# Side-chain changes in a minibinder against muconolactone Delta-isomerase

The target was muconolactone Delta-isomerase from Comamonadaceae, an enzyme of bacterial aromatic compound breakdown. Its binding site combined one face of a helix with neighboring strands and loops.

Target sequence, possibly a single domain of the protein: MQFIVDILPNFPHDWSKEKLTEMLRLETEAAMDLMDQGVLLRIDRVVGRGGNISLWQAASPEQLDAALQSLPMAPYIRIQVTPIMKHRVQIAYEARLAQRAR

Starting binder, a helical protein of 88 residues: GLSEQQQRQLDVIYYDIASMAAEAMVAGTPDEFVESLLELLEENKDVLGEELVEEIIEIIESSDVEDYEDIKELAEKIFKKIEKRFGN

Co-folded model of the target and the binder:
Amino acid sequence: MQFIVDILPNFPHDWSKEKLTEMLRLETEAAMDLMDQGVLLRIDRVVGRGGNISLWQAASPEQLDAALQSLPMAPYIRIQVTPIMKHRVQIAYEARLAQRAR
Amino acid sequence: GLSEQQQRQLDVIYYDIASMAAEAMVAGTPDEFVESLLELLEENKDVLGEELVEEIIEIIESSDVEDYEDIKELAEKIFKKIEKRFGN
């Protein structure tokens, strides 16, 4: 199953910039590990806003939640999840490209 | 003082600098950090002001950013410069 995850930062006001940077370093390591596992497929910065929108792959909503809760920043982010599937136009276009590559 | 909107814009800038530093420290990519900083400064010149942006560019150009500690050190210098300018 695939999910769109929208993440907005909500970290404590009393963090130093140094603390913020270290927490984001740990988050970056965890996110890249999830990319290696094929759980985090794509991550994009939201233009004009903090945070990101990302594409996730998990076998269930429960497995997705476990992966999200494993992030070091999980207590300090707001998360919105939208389950998705490939649109028929996307499927048709991919089929067209495969035929053209023959 | 800063308006609430201006403070939120600064908070996004702080977050972006910290994120770029974190990413570069993990990936071992100091040149990409410097390039991203220059882009961020240009994107946010209206919030930061031309004088502050020029001062930060001078800090970047005078820094020899080669490793993890250099990335961390540059980020800290930039945070302090912005904090001093806006009283954060």
């Amino acid at each position: 199953m695939q999910f769109i995850v929208d993440i907005l930062p909500n970290f404590p006001h009393d963090w130093s910039k140094e603390k913020l940077t270290e927490m984001l370093r740990l988050e970056t390591e965890a996110a890249m590990d999830l990319m290696d596992q094929g759980v985090l497929l794509r991550i994009d910065r939201v233009v004009g806003r903090g945070g990101n929108i990302s594409l996730w792959q998990a076998a269930s909503p429960e497995q997705l939640d476990a992966a999200l809760q494993s992030l070091p920043m999980a207590p300090y982010i707001r998360i919105q999840v939208t389950p998705i599937m490939k649109h028929r136009v996307q499927i048709a276009y991919e089929a067209r490209l495969a035929q053209r590559a023959r | 003082g800063l308006s609430e909107q201006q403070q939120r814009q600064l908070d996004v800038i702080y977050y972006d600098i910290a994120s770029m530093a974190a990413e570069a420290m993990v990936a071992g990519t100091p040149d990409e950090f410097v390039e991203s900083l220059l882009e961020l400064l240009e994107e946010n010149k209206d919030v930061l002001g031309e004088e502050l942006v020029e001062e930060i560019i001078e800090i970047i150009e005078s820094s020899d950013v080669e490793d993890y500690e250099d990335i961390k050190e540059l980020a800290e210098k930039i945070f302090k410069k912005i904090e001093k300018r806006f009283g954060n």

The binder's first helix lay against target residues including Pro9, Phe11, Leu20, Thr21, Leu24 and Arg25, while its fourth helix met Lys17, Glu18 and Arg25. Each design below mutated the parent sequence, meaning the best binder found up to that point. All structures, and all gains, losses and neutral effects, were computed rather than measured.

## A22I

Binder Ala22, in the first helix, rested against target Leu24 and Arg25. Versus the parent sequence, A22I was predicted to bind far worse. The complex could no longer be modelled with confidence. Isoleucine branches right beside the backbone, and its bulk probably could not fit where a methyl group had sat.

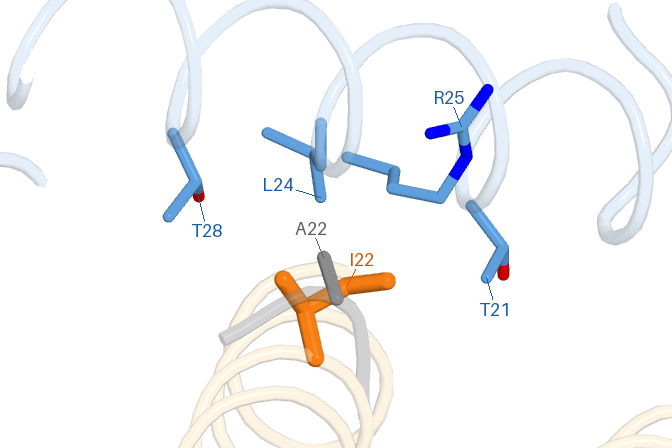
A22I near target Thr21, Leu24, Arg25 and Thr28, with the old side chain in gray, the new one in orange and target residues in blue. The close-ups each come from a single predicted structure, whose polar contacts are dashed; the text counts only contacts that most of the models share.

## A21L

Next door, binder Ala21 only grazed target Thr21. A21L is worth a look, because it greatly impaired predicted binding. Leucine did pack against Thr21, and binder Val12 and Glu43 gained contacts with target Arg49 and Arg45. However, binder Ala18 lost Thr21, Val26 lost target Arg25, and Tyr68 lost its hydrogen bond to that arginine. The larger residue seemingly made its own contact by displacing the helix.

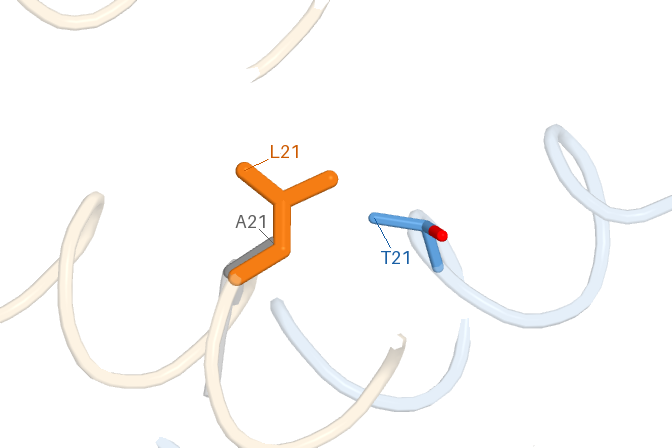
A21L beside target Thr21.

## A18R

Let's talk about A18R, at a first-helix alanine nestled against target Leu20 and Thr21. It hurt predicted binding badly, and no reliable bound arrangement emerged. A long, charged side chain was probably hard to accommodate in this close, largely nonpolar contact.

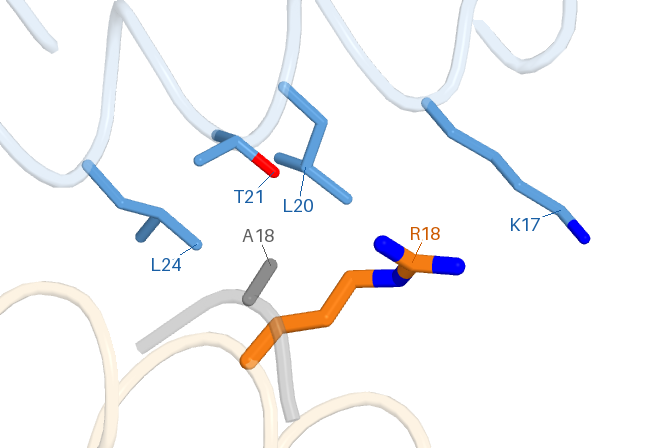
A18R among target Lys17, Leu20, Thr21 and Leu24.

## V12I

Binder Val12, earlier in that helix, brushed target Arg49 and Gly50. Versus the parent sequence, V12I was predicted to bind about equally well. Isoleucine held no consistent target contact, so its extra carbon apparently added nothing useful. The parent sequence kept valine.

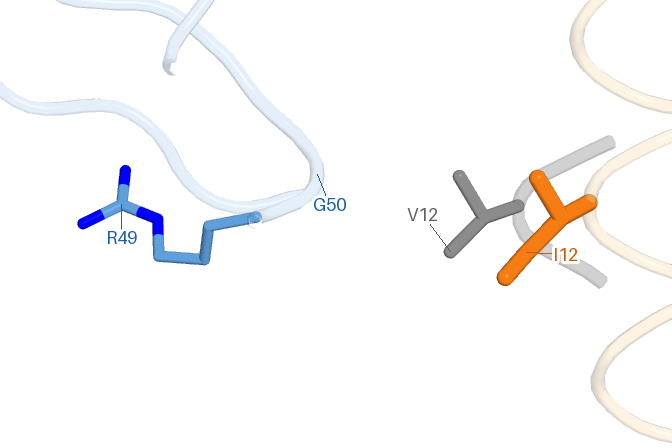
V12I near target Arg49 and Gly50.

## A18F

A18F put an aromatic ring in place of the binder methyl group touching target Leu20 and Thr21. It deserves attention because it sharply impaired predicted binding. As with arginine, the binder's placement became uncertain. Since a charged and a hydrophobic replacement fared alike, size was the likeliest shared problem.

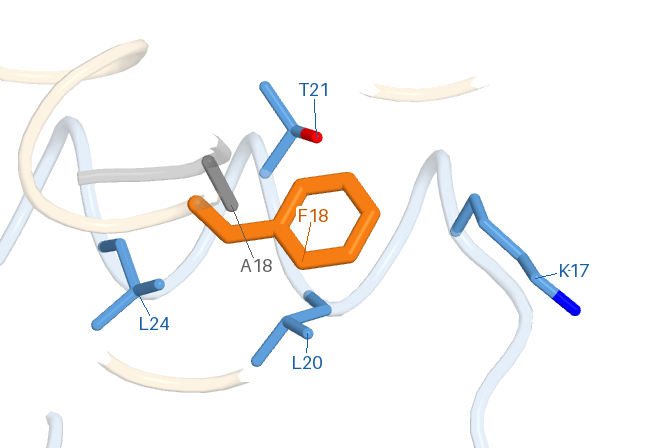
A18F among target Lys17, Leu20, Thr21 and Leu24.

## F79A

Consider F79A, in the fourth helix, where binder Phe79 lay against target Lys17. It hurt predicted binding severely. Alanine still touched Lys17, and binder Glu43 gained a salt bridge to target Arg45, so the contacts alone did not explain the drop. Lysine has a hydrocarbon stem beneath its charged tip, and alanine may have covered too little of it.

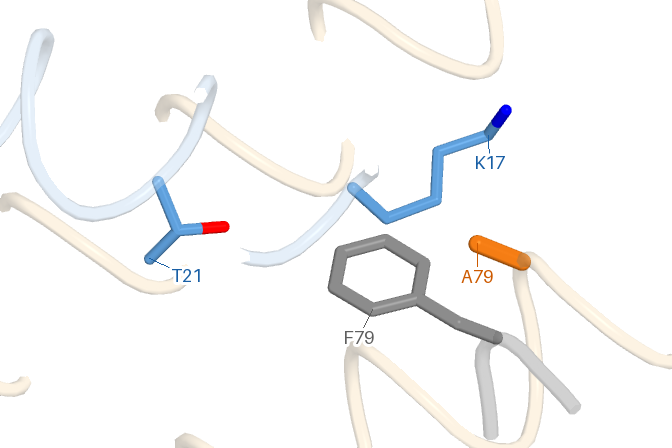
F79A near target Lys17 and Thr21.

## A24F

Binder Ala24, in the first helix, had no lasting contact with the target. Compared with the parent sequence, A24F was predicted to bind worse. Phenylalanine made no lasting contact either, but the interface shifted: binder Val12, Ala27 and Glu43 gained target Arg49, Met32 and Arg45 respectively, while Tyr68 lost its hydrogen bond to target Arg25. The ring may have acted indirectly, by disturbing the binder's own packing.

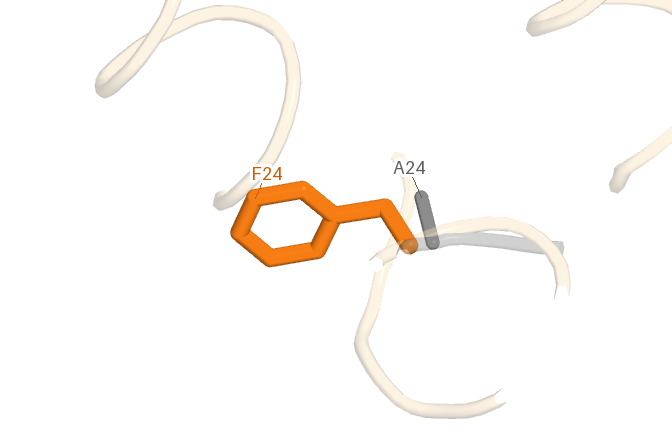
A24F, with no target residue close enough to be drawn.

## Y14L

Binder Tyr14 leaned on target Lys17 from the first helix. Y14L is worth a look, because it hardly moved predicted binding. Leucine kept that contact, although the salt bridge from binder Glu83 to Lys17 disappeared. Neither the ring nor that charge pair seemed essential here. Tyrosine was retained.

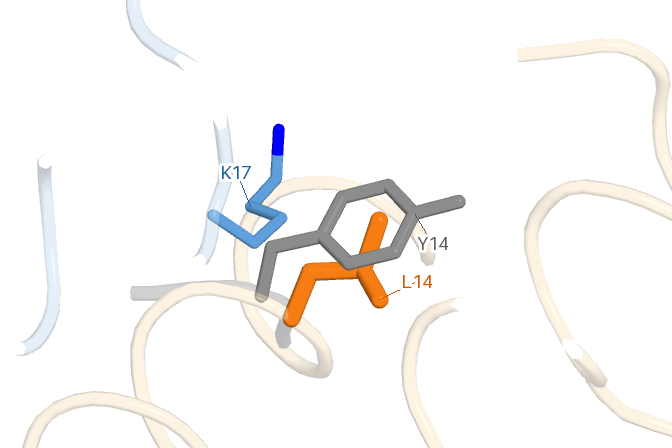
Y14L beside target Lys17.

## E43L

Let's turn to E43L, in the second helix, where binder Glu43 made only glancing contact with target Arg45. It helped predicted binding. Leucine lightly touched target Val47, and binder Val12 now packed against target Arg49.

A nonpolar side chain may have suited the neighborhood of Val47 better than a carboxylate, which is costly to remove from water, though such light contact explained the gain only partly. E43L was carried forward into the parent sequence.

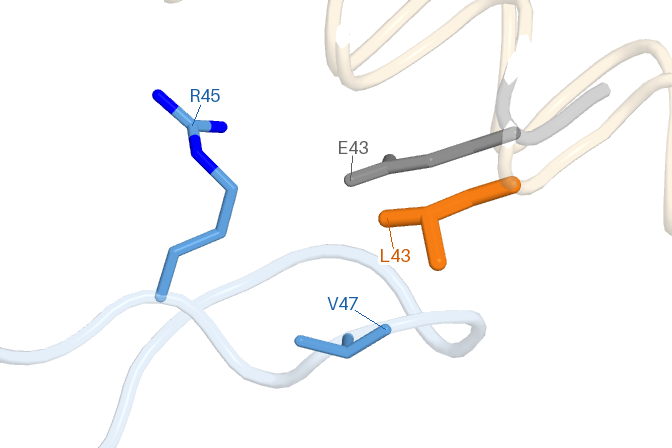
E43L near target Arg45 and Val47.

## A21P

A21P replaced the binder alanine that skimmed target Thr21. Versus the parent sequence, it was predicted to bind far worse, and it yielded no trustworthy model of the complex. Proline lacks the backbone hydrogen that a helix uses for hydrogen bonding, so it probably distorted the main binding helix. Together with leucine, it suggested a need for something both small and helix-friendly.

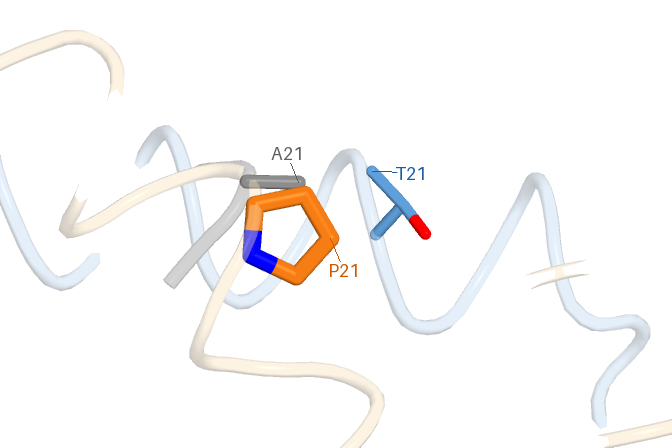
A21P beside target Thr21.

## S19L

Binder Ser19, in the first helix, was in faint contact with target Leu24 and Arg45. S19L merits a look, because it impaired predicted binding. The new leucine packed against Leu24, a pairing that looked favorable and so did not explain the loss. Space may have been too limited for the larger side chain.

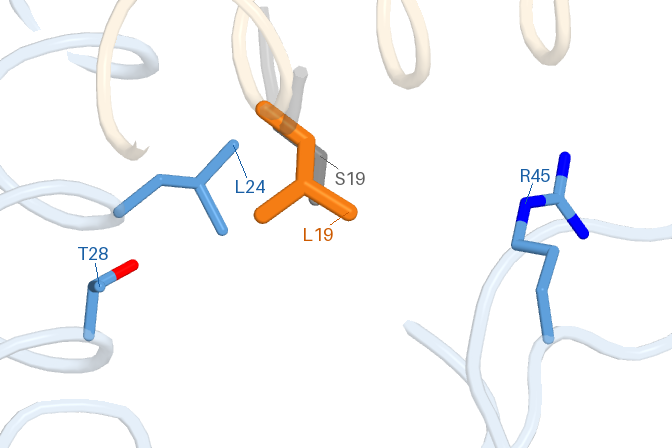
S19L near target Leu24, Thr28 and Arg45.

## Y15A

Let's talk about Y15A. Binder Tyr15 reached from the first helix to target Pro9, Phe11, Leu24, Gly50 and Gly51. The mutation hurt predicted binding greatly. Alanine was left just grazing target Phe11, Leu20 and Leu24. Removing the ring probably emptied a space where tyrosine had joined the target's helix, strand and loop surfaces.

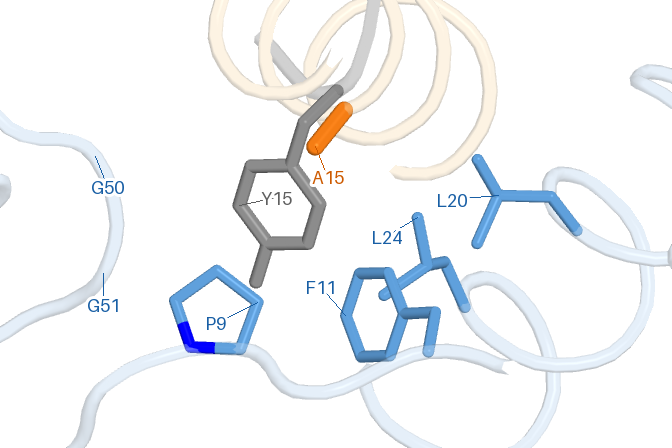
Y15A among target Pro9, Phe11, Leu20, Leu24, Gly50 and Gly51.

## F79L

F79L replaced the binder ring lying against target Lys17 with a branched aliphatic side chain. Versus the parent sequence, it was predicted to bind better. Leucine kept the Lys17 contact, and the first helix settled differently. Binder Gln7 met target His13, while Asp11 packed on target Phe11 and hydrogen-bonded to His13. Binder Val12 released target Arg49, and Tyr15 released Phe11 and Gly50.

Leucine plausibly offered more reach than alanine with less bulk than phenylalanine, letting the binder sit more favorably. F79L joined E43L in the parent sequence.

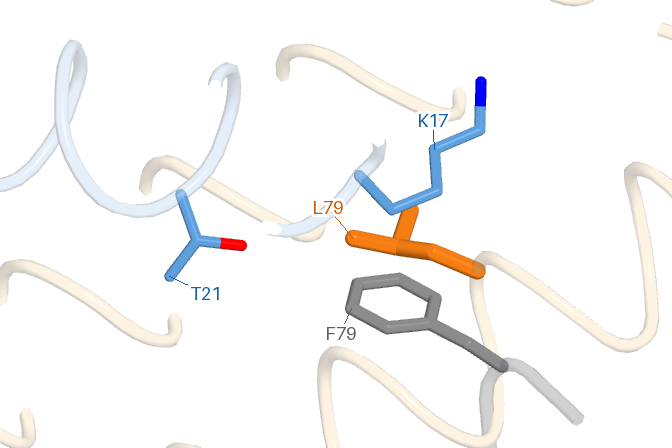
F79L near target Lys17 and Thr21.

## S19E

In this parent sequence, binder Ser19 just brushed target Leu24. S19E is instructive, because it strongly impaired predicted binding. No dependable binding arrangement was found. Both replacements for serine were larger, again suggesting limited room, and glutamate may have added the cost of burying a charge beside a leucine.

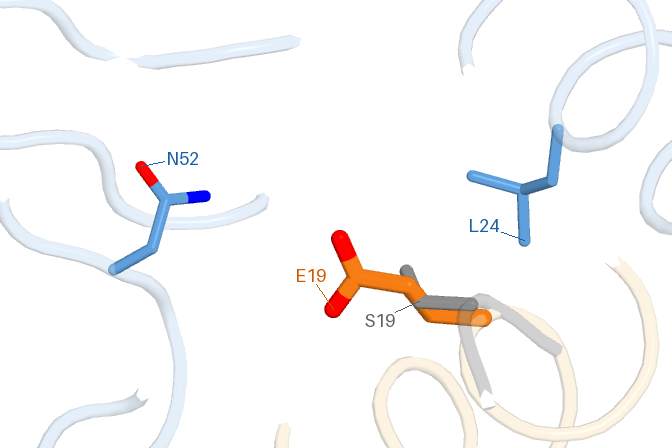
S19E near target Leu24 and Asn52.

## Y15M

Now take Y15M. Binder Tyr15 by this point contacted target Pro9, Leu24, Gly51 and Met73, and hydrogen-bonded to Asn52. The mutation hurt predicted binding severely, leaving the binder's position unresolved. Methionine is sizeable and hydrophobic, but like alanine it has neither a flat ring nor a hydroxyl. One or both probably mattered, although these designs could not separate them.

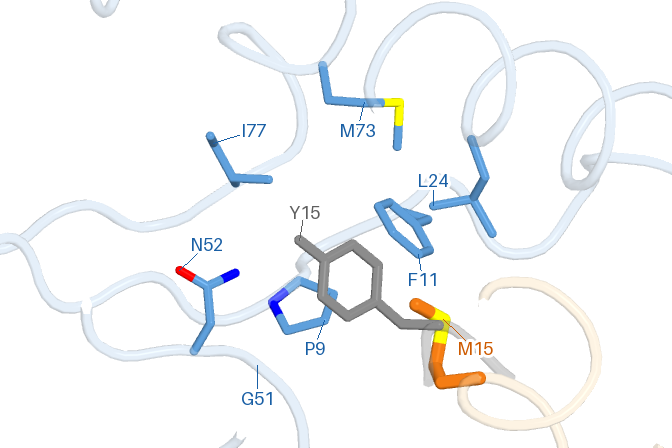
Y15M among target Pro9, Phe11, Leu24, Gly51, Asn52, Met73 and Ile77.

## S36D

Binder Ser36, in the second helix, did not consistently touch the target. Against the parent sequence, S36D was predicted to bind about equally well. Aspartate formed no persistent contact either, even with target Arg45 in the vicinity. The opposite charges were presumably too far apart or too exposed to help, and serine stayed.

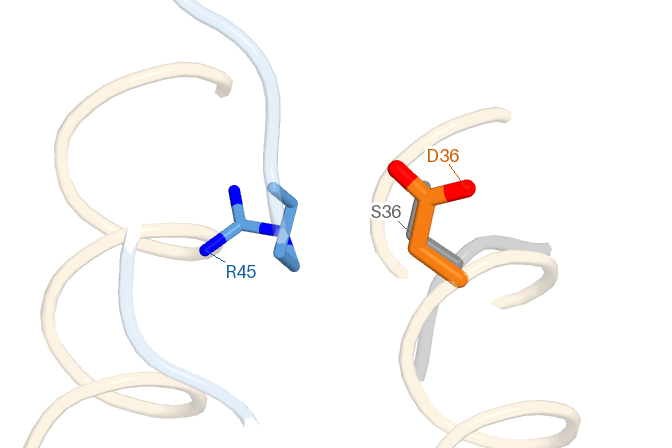
S36D with target Arg45.

## M20L

Binder Met20, in the first helix, rested on target Arg45. M20L is worth a look, because it left predicted binding essentially unchanged. Leucine preserved the contact, suggesting that either medium-sized hydrophobic residue could lie along the arginine. The parent sequence kept methionine.

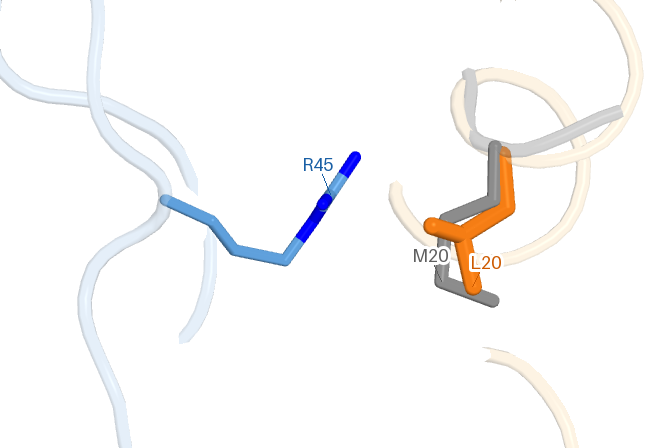
M20L beside target Arg45.

## L79V

Let's talk about L79V, which shortened the binder leucine packed against target Lys17. It hurt predicted binding greatly. Valine still touched Lys17, but the contacts of binder Gln7 and Asp11 with target His13 and Phe11 vanished. Binder Val12 returned to target Arg49, and Tyr15 to Phe11 and Gly50, reversing the shift seen with F79L. Like alanine, valine was probably too short, and its branching beside the backbone also suits helices less well.

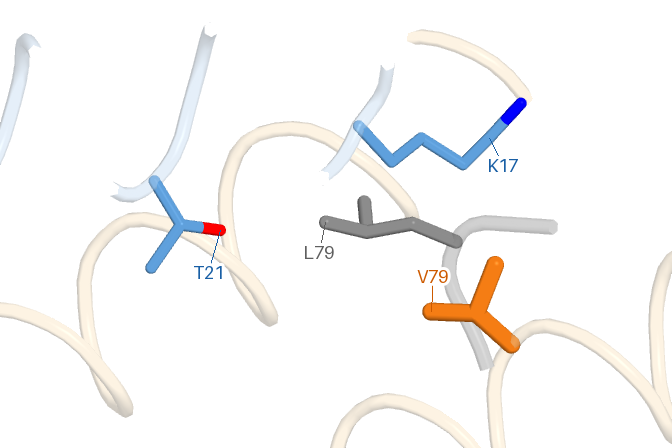
L79V near target Lys17 and Thr21.

## The best design

The best design carried E43L+F79L. It was predicted to bind far better than the starting binder, with a confidently modelled interface.

Its sequence: GLSEQQQRQLDVIYYDIASMAAEAMVAGTPDEFVESLLELLELNKDVLGEELVEEIIEIIESSDVEDYEDIKELAEKILKKIEKRFGN

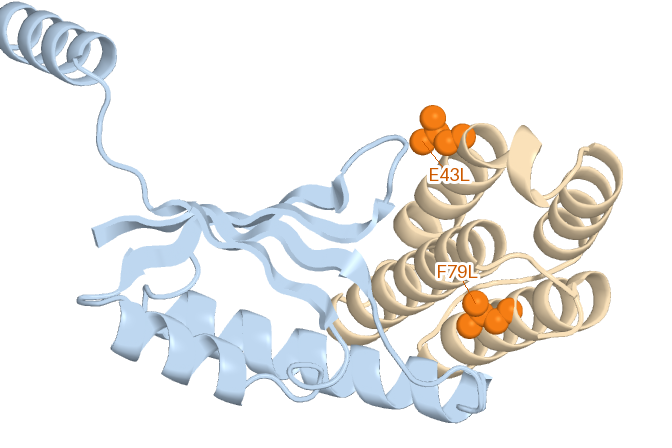
The whole final complex, with the target in pale blue, the binder in pale orange and the side chains that differ from the start as orange spheres.

## What this target wants from a binder

The predictions favored a first helix that approached the target closely, with alanine at binder positions 18, 21 and 22, facing target Leu20, Thr21, Leu24 and Arg25, and serine at 19. Binder position 15 called for tyrosine, which packed among target Pro9, Leu24, Gly51 and Met73 and hydrogen-bonded to Asn52.

On the flanking helices, the predictions favored leucine at binder position 43, against target Val47, and at 79, against target Lys17. In the best model, binder Gln7 and Asp11 also engaged target His13, Val26 met Thr28, Glu29 and Met32, and Lys80 and Glu83 formed salt bridges with Glu18 and Lys17, though none of these was tested by mutation. Conservative changes at binder positions 12, 14 and 20, and aspartate at 36, made little predicted difference.

The predictions argued against larger side chains at binder positions 18, 19, 21, 22 and 24, proline at 21, nonaromatic replacements for Tyr15, and short residues at 79. An added contact was no guarantee of better predicted binding: what seemed to count was a side chain that fitted while leaving the rest of the interface well seated.